Redesigning a minibinder against a Bacillota terminase

The target was a terminase from Bacillota, possibly a single domain of it. The site was a mostly helical surface, with hydrophobic side chains among polar and charged ones.

Target sequence: MSGKNVTEKEKRIDKEKKRLKSITSELSKEKQEVADGLIDEIAFMRATLENLKAEINENGEVDIMPQGEYSIRRQSPELQSYNTMIQRYTTACKTLFDLLPDEVVVESSDDFENF

Starting 94-residue binder: SESDSRDLLEDFQEGIVTQAFFLADFLKSNNEKEIKESVSSVKKLILSLNKKEQEKLREFVKNNDYDSETKRVVKIILDSPKEDVEEIIKKLKQ

Folding the sequences together gives this model.
């Protein structure tokens, strides 16, 4: 299973980078340099979050003991890492999204291609 | 190729909702430090959205299969994102 995980994660990172580069392909050169760094970070974090989520779910090791002994949520290292990384990931996605040009809202009623 | 530009907005929206899921969990454990940090983070992200984007987030939450408590957390913050963190926490703890 281990060799599969390395290859699979690398494939997901590469796929995500391609997706994000396609989304940002029309940015100015200055914005492109910022976007390229964010794309690398986002792609890595997304693949890592997917792996962490799978580990958390597969083992049920959230170790939440709501009854009694410790109603914790526990503290698995994977859950703690997930919580920290999701904040960074979300912020990076927003920062990248803010680099995109606003969508032009054109009144479609005046676009008579459909008539 | 398989993705389009709309996926980046959805990634951001999913990130917000995932943080709301953790916030709901922190509320159950009454973990005050994490509650404050999570409310502040989600509130800040929502405030960075314009009105149209906030409506899209509301639709995203409605159209996806999230648990009811997570949906409640997002809705409460979306409904009054400019309230102080403490007021939002009061509403969340009802």
């Amino acid at each position: 299973m281990s060799g599969k995980n390395v290859t699979e994660k690398e494939k997901r990172i590469d796929k995500e980078k391609k997706r994000l580069k396609s989304i940002t392909s029309e940015l100015s050169k200055e914005k492109q340099e910022v976007a390229d760094g964010l794309i690398d970070e986002i792609a890595f974090m997304r693949a890592t979050l997917e792996n962490l989520k799978a580990e958390i779910n597969e083992n049920g090791e959230v170790d939440i003991m709501p009854q009694g002994e410790y109603s914790i949520r526990r503290q698995s290292p994977e859950l703690q890492s997930y919580n920290t990384m999701i904040q960074r990931y979300t912020t990076a996605c927003k920062t990248l999204f803010d680099l995109l040009p606003d969508e032009v809202v054109v009144e479609s009623s005046d676009d008579f291609e459909n008539f | 190729s398989e993705s389009d530009s709309r996926d980046l907005l959805e990634d951001f929206q999913e990130g917000i909702v995932t943080q709301a899921f953790f916030l709901a969990d922190f509320l159950k454990s009454n973990n005050e430090k994490e509650i404050k940090e999570s409310v502040s983070s989600v509130k800040k992200l929502i405030l960075s959205l314009n009105k149209k984007e906030q409506e899209k987030l509301r639709e995203f939450v409605k159209n996806n299969d999230y648990d009811s408590e997570t949906k409640r957390v997002v809705k409460i913050i979306l409904d009054s994102p400019k309230e102080d963190v403490e007021e939002i926490i009061k509403k969340l703890k009802q």

All structures and binding effects here were computed, and none was tested experimentally. The binder lay against the site mainly through helix 1, helped by helix 2 and the following loop. Each mutant was made from, and compared with, the working design, the best one so far. Changes always refer to the binder.

The first mutant was D11->F + Q19->L + F22->N, all in helix 1. D11 had salt-bridged target R19 and R46, Q19 had touched target Q87 and T90, and F22 had rested against target L79, Y82 and N83. Predicted affinity was far lower. No reliable pose emerged, plausibly because salt bridges, hydrogen bonding and aromatic packing were removed together.

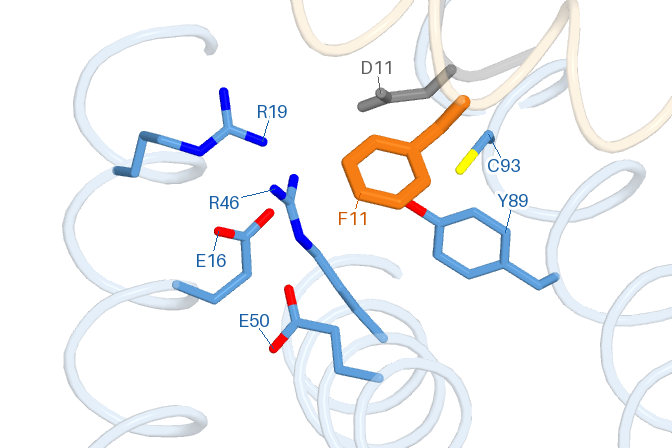
D11->F near target E16, R19 and R46, with the old side chain gray, the new one orange and target residues blue. Throughout, dashed lines are the polar contacts of just the one model drawn; the text follows the consensus of the predictions, so the two can differ.

In L8->A + F12->E + K52->R, L8 had nestled among target L20, I23, L96 and F97, F12 had met target T90 and K94, and K52 in helix 3 had no consistent partner. The changes were predicted to strongly disfavor complex formation. Placement was uncertain, and lost hydrophobic surface was the likely cause.

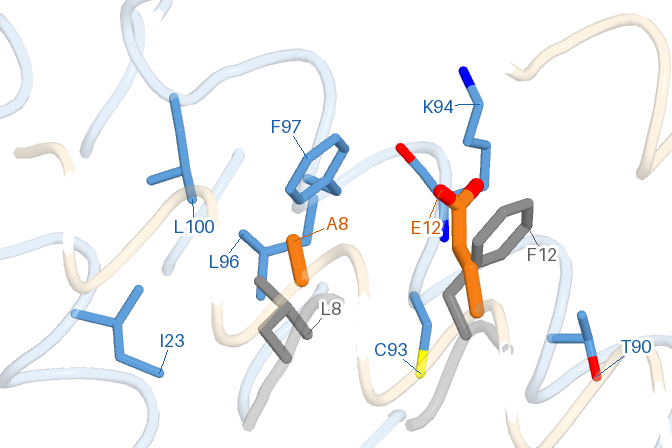
L8->A + F12->E laid onto the earlier pose, near target I23, K94 and F97.

D11->E + F22->E + K52->A altered the salt-bridging aspartate, the ring against target Y82 and the free lysine. The modeled mutant was a much weaker binder. It had no dependable pose, perhaps because a carboxylate suited the ring's packing site poorly.

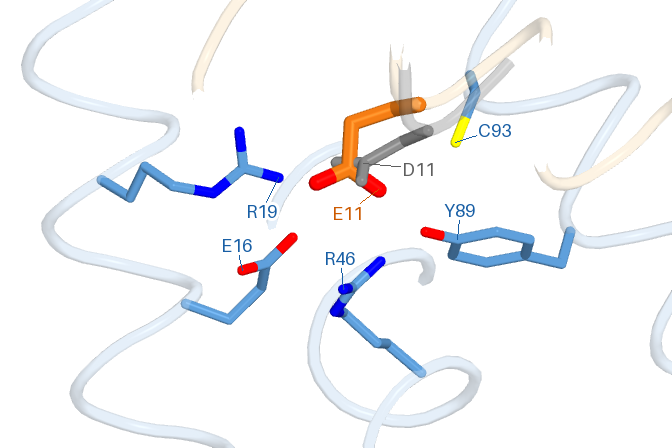
D11->E laid onto the earlier pose, near target R19 and R46.

L8->T + G15->Q replaced the leucine in the hydrophobic patch and a helix 1 glycine that had grazed target I86 and T90. The computed effect on binding was severely detrimental. No clear pose resulted; threonine may have underfilled the patch, or glutamine crowded the target helix.

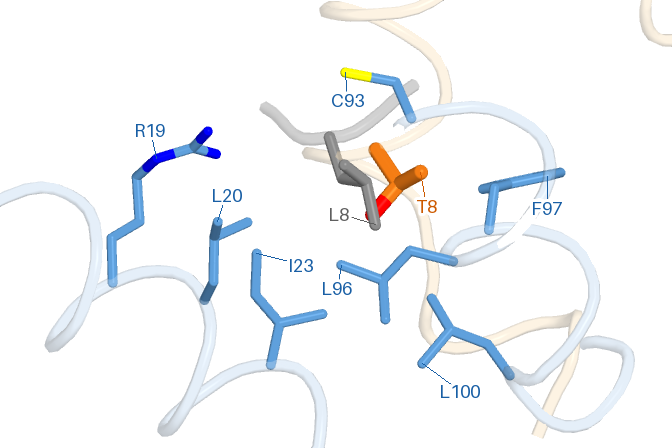
L8->T laid onto the earlier pose, near target L20, I23, L96 and F97.

In L49->F + E53->M, loop residue L49 had leaned on target K94, while E53 in helix 3 had brushed target F97. The pair left predicted affinity far lower. The binder shifted and M53 reached target F97, but F49 found no lasting partner, suggesting that the ring could not stand in for leucine.

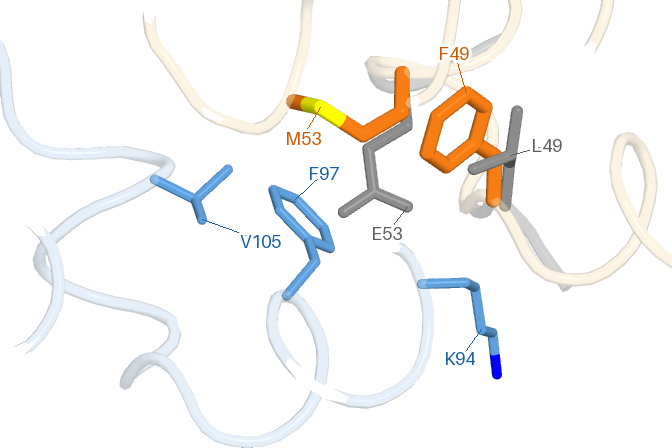
L49->F + E53->M near target K94 and F97.

D11->E + F26->L lengthened the acid between the target arginines and replaced a helix 1 ring lying on target N83. Modeled affinity fell steeply. In a shifted pose, E11 kept target R46 and hydrogen-bonded to target Y89, but lost target R19. L26 disengaged, and binder D4 replaced L8 against target I23. Aspartate's shorter reach may have served both arginines better.

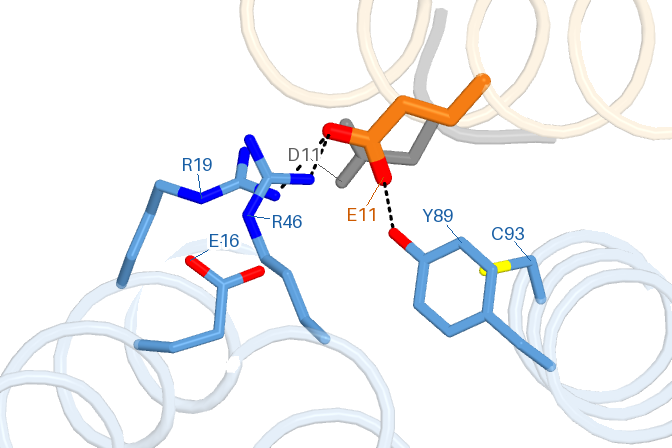
D11->E near target R19, R46 and Y89.

In D4->E + G15->D + F22->M, D4 had skimmed target R19 and I23, G15 had faced target I86 and T90, and F22 had covered the patch around target Y82. Complex formation was predicted to be heavily disfavored. Yet E4 met target I23, D15 met target I86, Y89 and T90, and M22 kept the ring's partners. The binder moved and its T18 left target I86, so a charge wedged in at position 15 may have cost more than the contacts repaid.

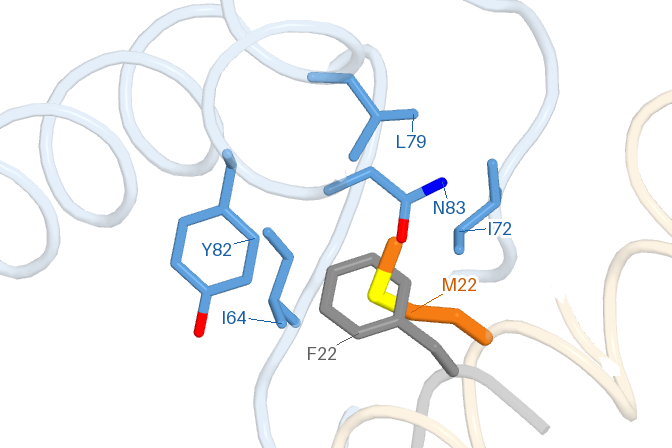
F22->M near target L79, Y82 and N83.

S3->I + L8->D changed a helix 1 serine just within reach of target R19, and the leucine among the target's hydrophobic residues. This was a far weaker binder in the model. It could not be placed reliably, probably because burying aspartate there was costly.

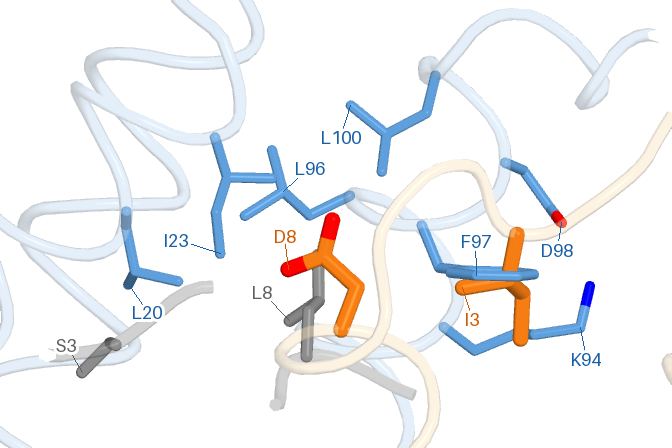
S3->I + L8->D laid onto the earlier pose, near target L20, I23 and F97.

In Q19->R + S48->D + E53->R, Q19 had hydrogen-bonded to target T90, S48 in helix 2 had touched target K94, and E53 had bordered target F97. The expected effect on binding was strongly detrimental. The pose moved and R53 salt-bridged target D102, but R19 kept only target Q87 and D48 lost its contact. Those losses presumably outweighed the new ion pair.

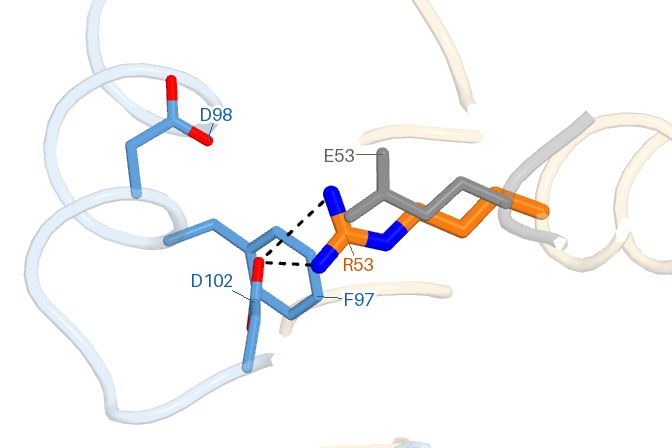
E53->R near target F97, D98 and D102.

E2->W + L8->W replaced a helix 1 glutamate paired with target K15, and the leucine against target L96 and F97. The changes left computed affinity much lower. No convincing pose formed; tryptophan may have been too bulky for position 8.

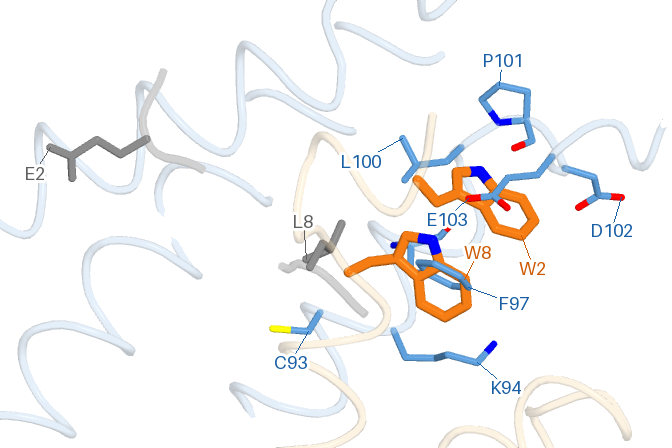
E2->W + L8->W laid onto the earlier pose, near target F97, L100 and E103.

L8->P + F12->L + F26->Y altered residues that had rested on target F97, K94 and N83, respectively. Predicted affinity dropped sharply. The binder docked differently, with P8 on target I72, L12 on target R73 and R74, and Y26 on target F115. Proline probably disturbed helix 1 as well as removing the leucine's packing.

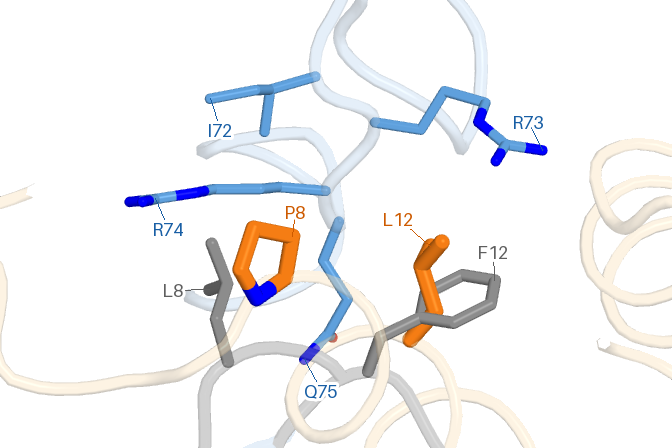
L8->P + F12->L near target I72, R73 and R74, with the old binder laid onto the new pose.

In S5->R + T18->Q, both in helix 1, S5 had scarcely reached target I23, and T18 had sat against target Y82 and I86. The pair was predicted to favor complex formation, and this became the working design. In a shifted pose, R5 lay along target F97, D102 and E103 and hydrogen-bonded to the backbone of target P101. Q18 kept target I86 and hydrogen-bonded to target Y82. A long cation plausibly suited that acidic loop, though either change could have driven the gain.

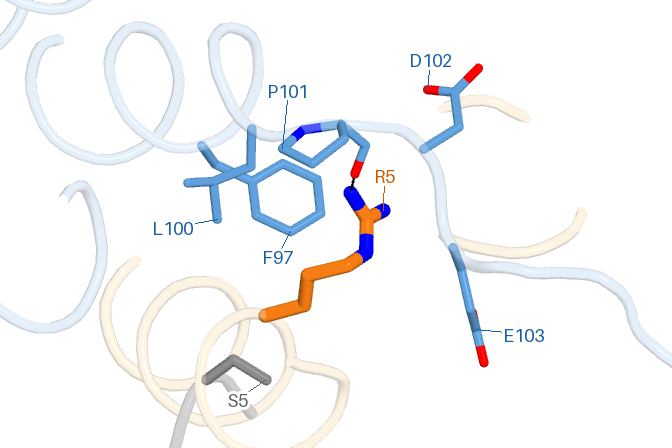
S5->R near target F97, P101, D102 and E103, with the old binder laid onto the new pose.

D4->G + D7->E + L8->I changed the start of helix 1, where D4 now touched target I23, D7 grazed target R19, and L8 met target L96 and F97. The modeled mutant bound more strongly and became the working design. E7 salt-bridged target R19 and met target I23, which G4 had largely released, while I8 settled against target I23, F97 and L100. The longer acid and the reshaped hydrophobic contact may both have helped.

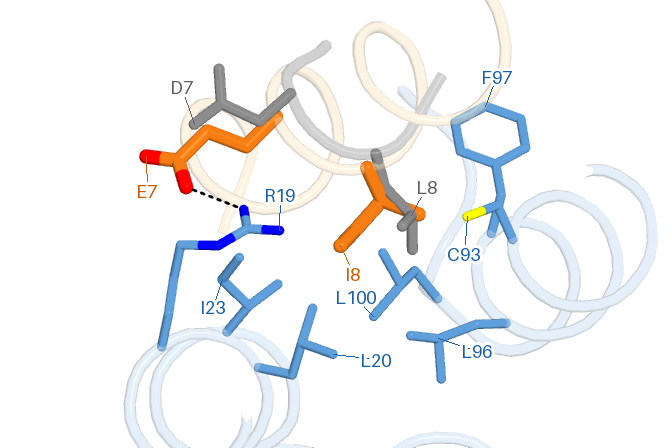
D7->E + L8->I near target R19, I23, F97 and L100.

In F22->Y + F26->Y + E55->R, F22 had covered target L79 and Y82, F26 had met target N83, and E55 in helix 3 had no regular partner. The computed effect on binding was about neutral, and the working design stayed. Y22 kept its partners, Y26 touched target L79 and hydrogen-bonded to target N83, and R55 remained free. Keeping the rings apparently preserved the fit.

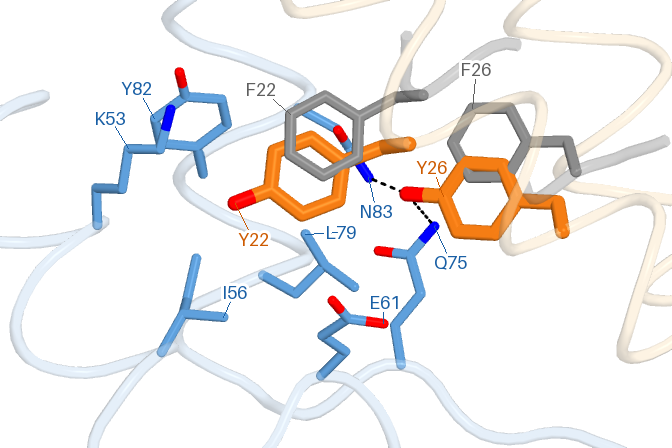
F22->Y + F26->Y near target L79, Y82 and N83.

In S48->Q + E53->W + K56->E, S48 had made a backbone hydrogen bond with target K94, E53 had brushed target F97, and K56 in helix 3 had been unengaged. The changes left predicted affinity lower. W53 pressed on target F97, but the binder shifted, Q48 hardly reached target K94, and binder R5 and Q19 lost hydrogen bonds to the target backbone. The added bulk may have unseated the binder.

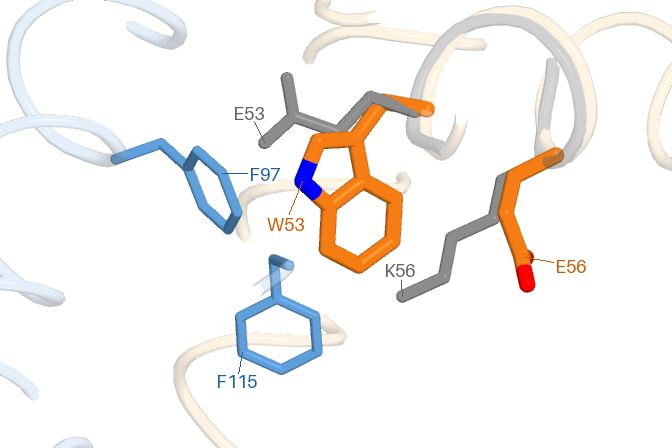
E53->W + K56->E near target F97 and F115, with the old binder laid onto the new pose.

I16->T + F26->E + S48->W changed a helix 1 residue grazing target T90, the ring on target N83 and the serine at target K94. Expected affinity was about the same, and the mutant was not kept. T16 stayed marginal and E26 disengaged, while W48 retained the backbone bond and covered target T91 and K94. Either gains offset losses, or these side chains mattered little.

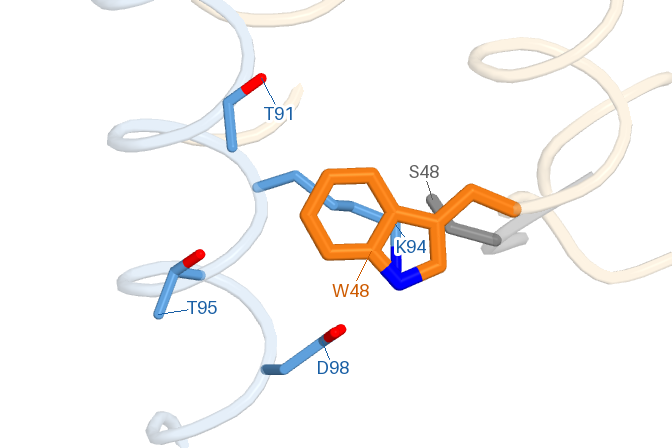
S48->W near target T91 and K94.

In R5->V + D11->F, R5 had bonded to target P101 and D102, and D11 to target R19 and R46. The pair was predicted to strongly disfavor complex formation. In a shifted pose, V5 touched target F97 and L100, and F11 target R46 and C93. Hydrophobic contact seemingly could not replace the salt bridges.

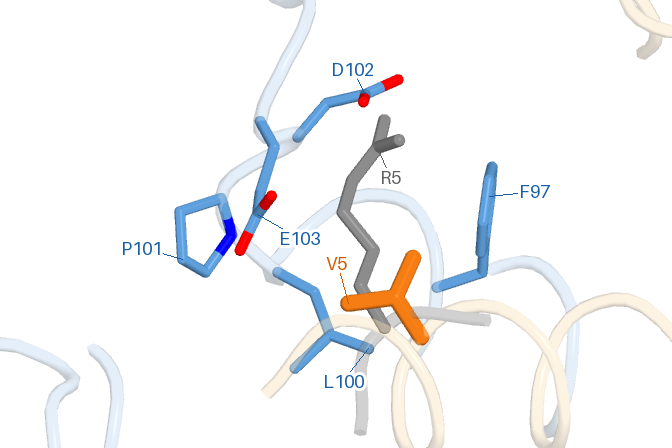
R5->V near target F97, L100 and D102.

The best design overall carried D4->G + S5->R + D7->E + L8->I + T18->Q. It was predicted to bind far better than the start, with a confidently modeled interface.

Final sequence: SESGRREILEDFQEGIVQQAFFLADFLKSNNEKEIKESVSSVKKLILSLNKKEQEKLREFVKNNDYDSETKRVVKIILDSPKEDVEEIIKKLKQ

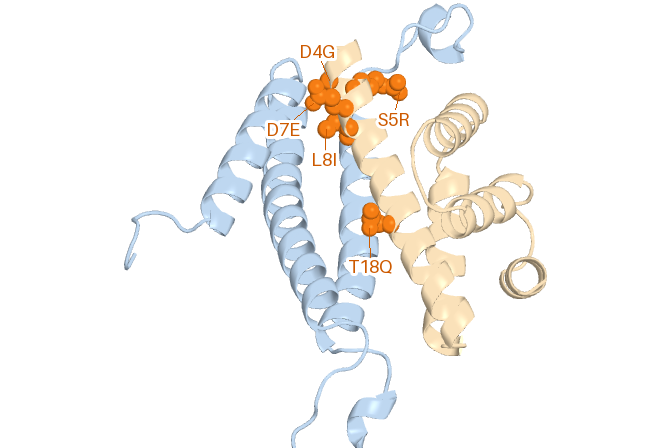
The final complex, with the target pale blue, the binder pale orange and side chains that differ from the start as orange spheres.

Because changes always came in groups, the preferences of single positions remained inferences. The predictions favored a helix 1 with hydrophobic anchors flanked by complementary charges. The anchors were isoleucine or leucine at 8 and leucine at 9 by target F97, phenylalanine at 12 on target T90 and K94, and an aromatic ring at 22 on target L79 and Y82. The charges were arginine at 5 for the target's acidic loop, glutamate at 7 for target R19, and aspartate at 11 for target R19 and R46. Glutamines at 18 and 19 hydrogen-bonded to target Y82 and T90, while binder L45, S48 and L49 supported the contact around target T90 and K94. Position 26 was more forgiving.

The predictions argued against small, polar, oversized or helix-breaking residues at 8, replacing D11 or Q19, larger polar residues at 15, and losing the ring at 22. Reaching for target F97 from position 53 never paid off in the combinations tried, where the added contact came with the loss of established ones.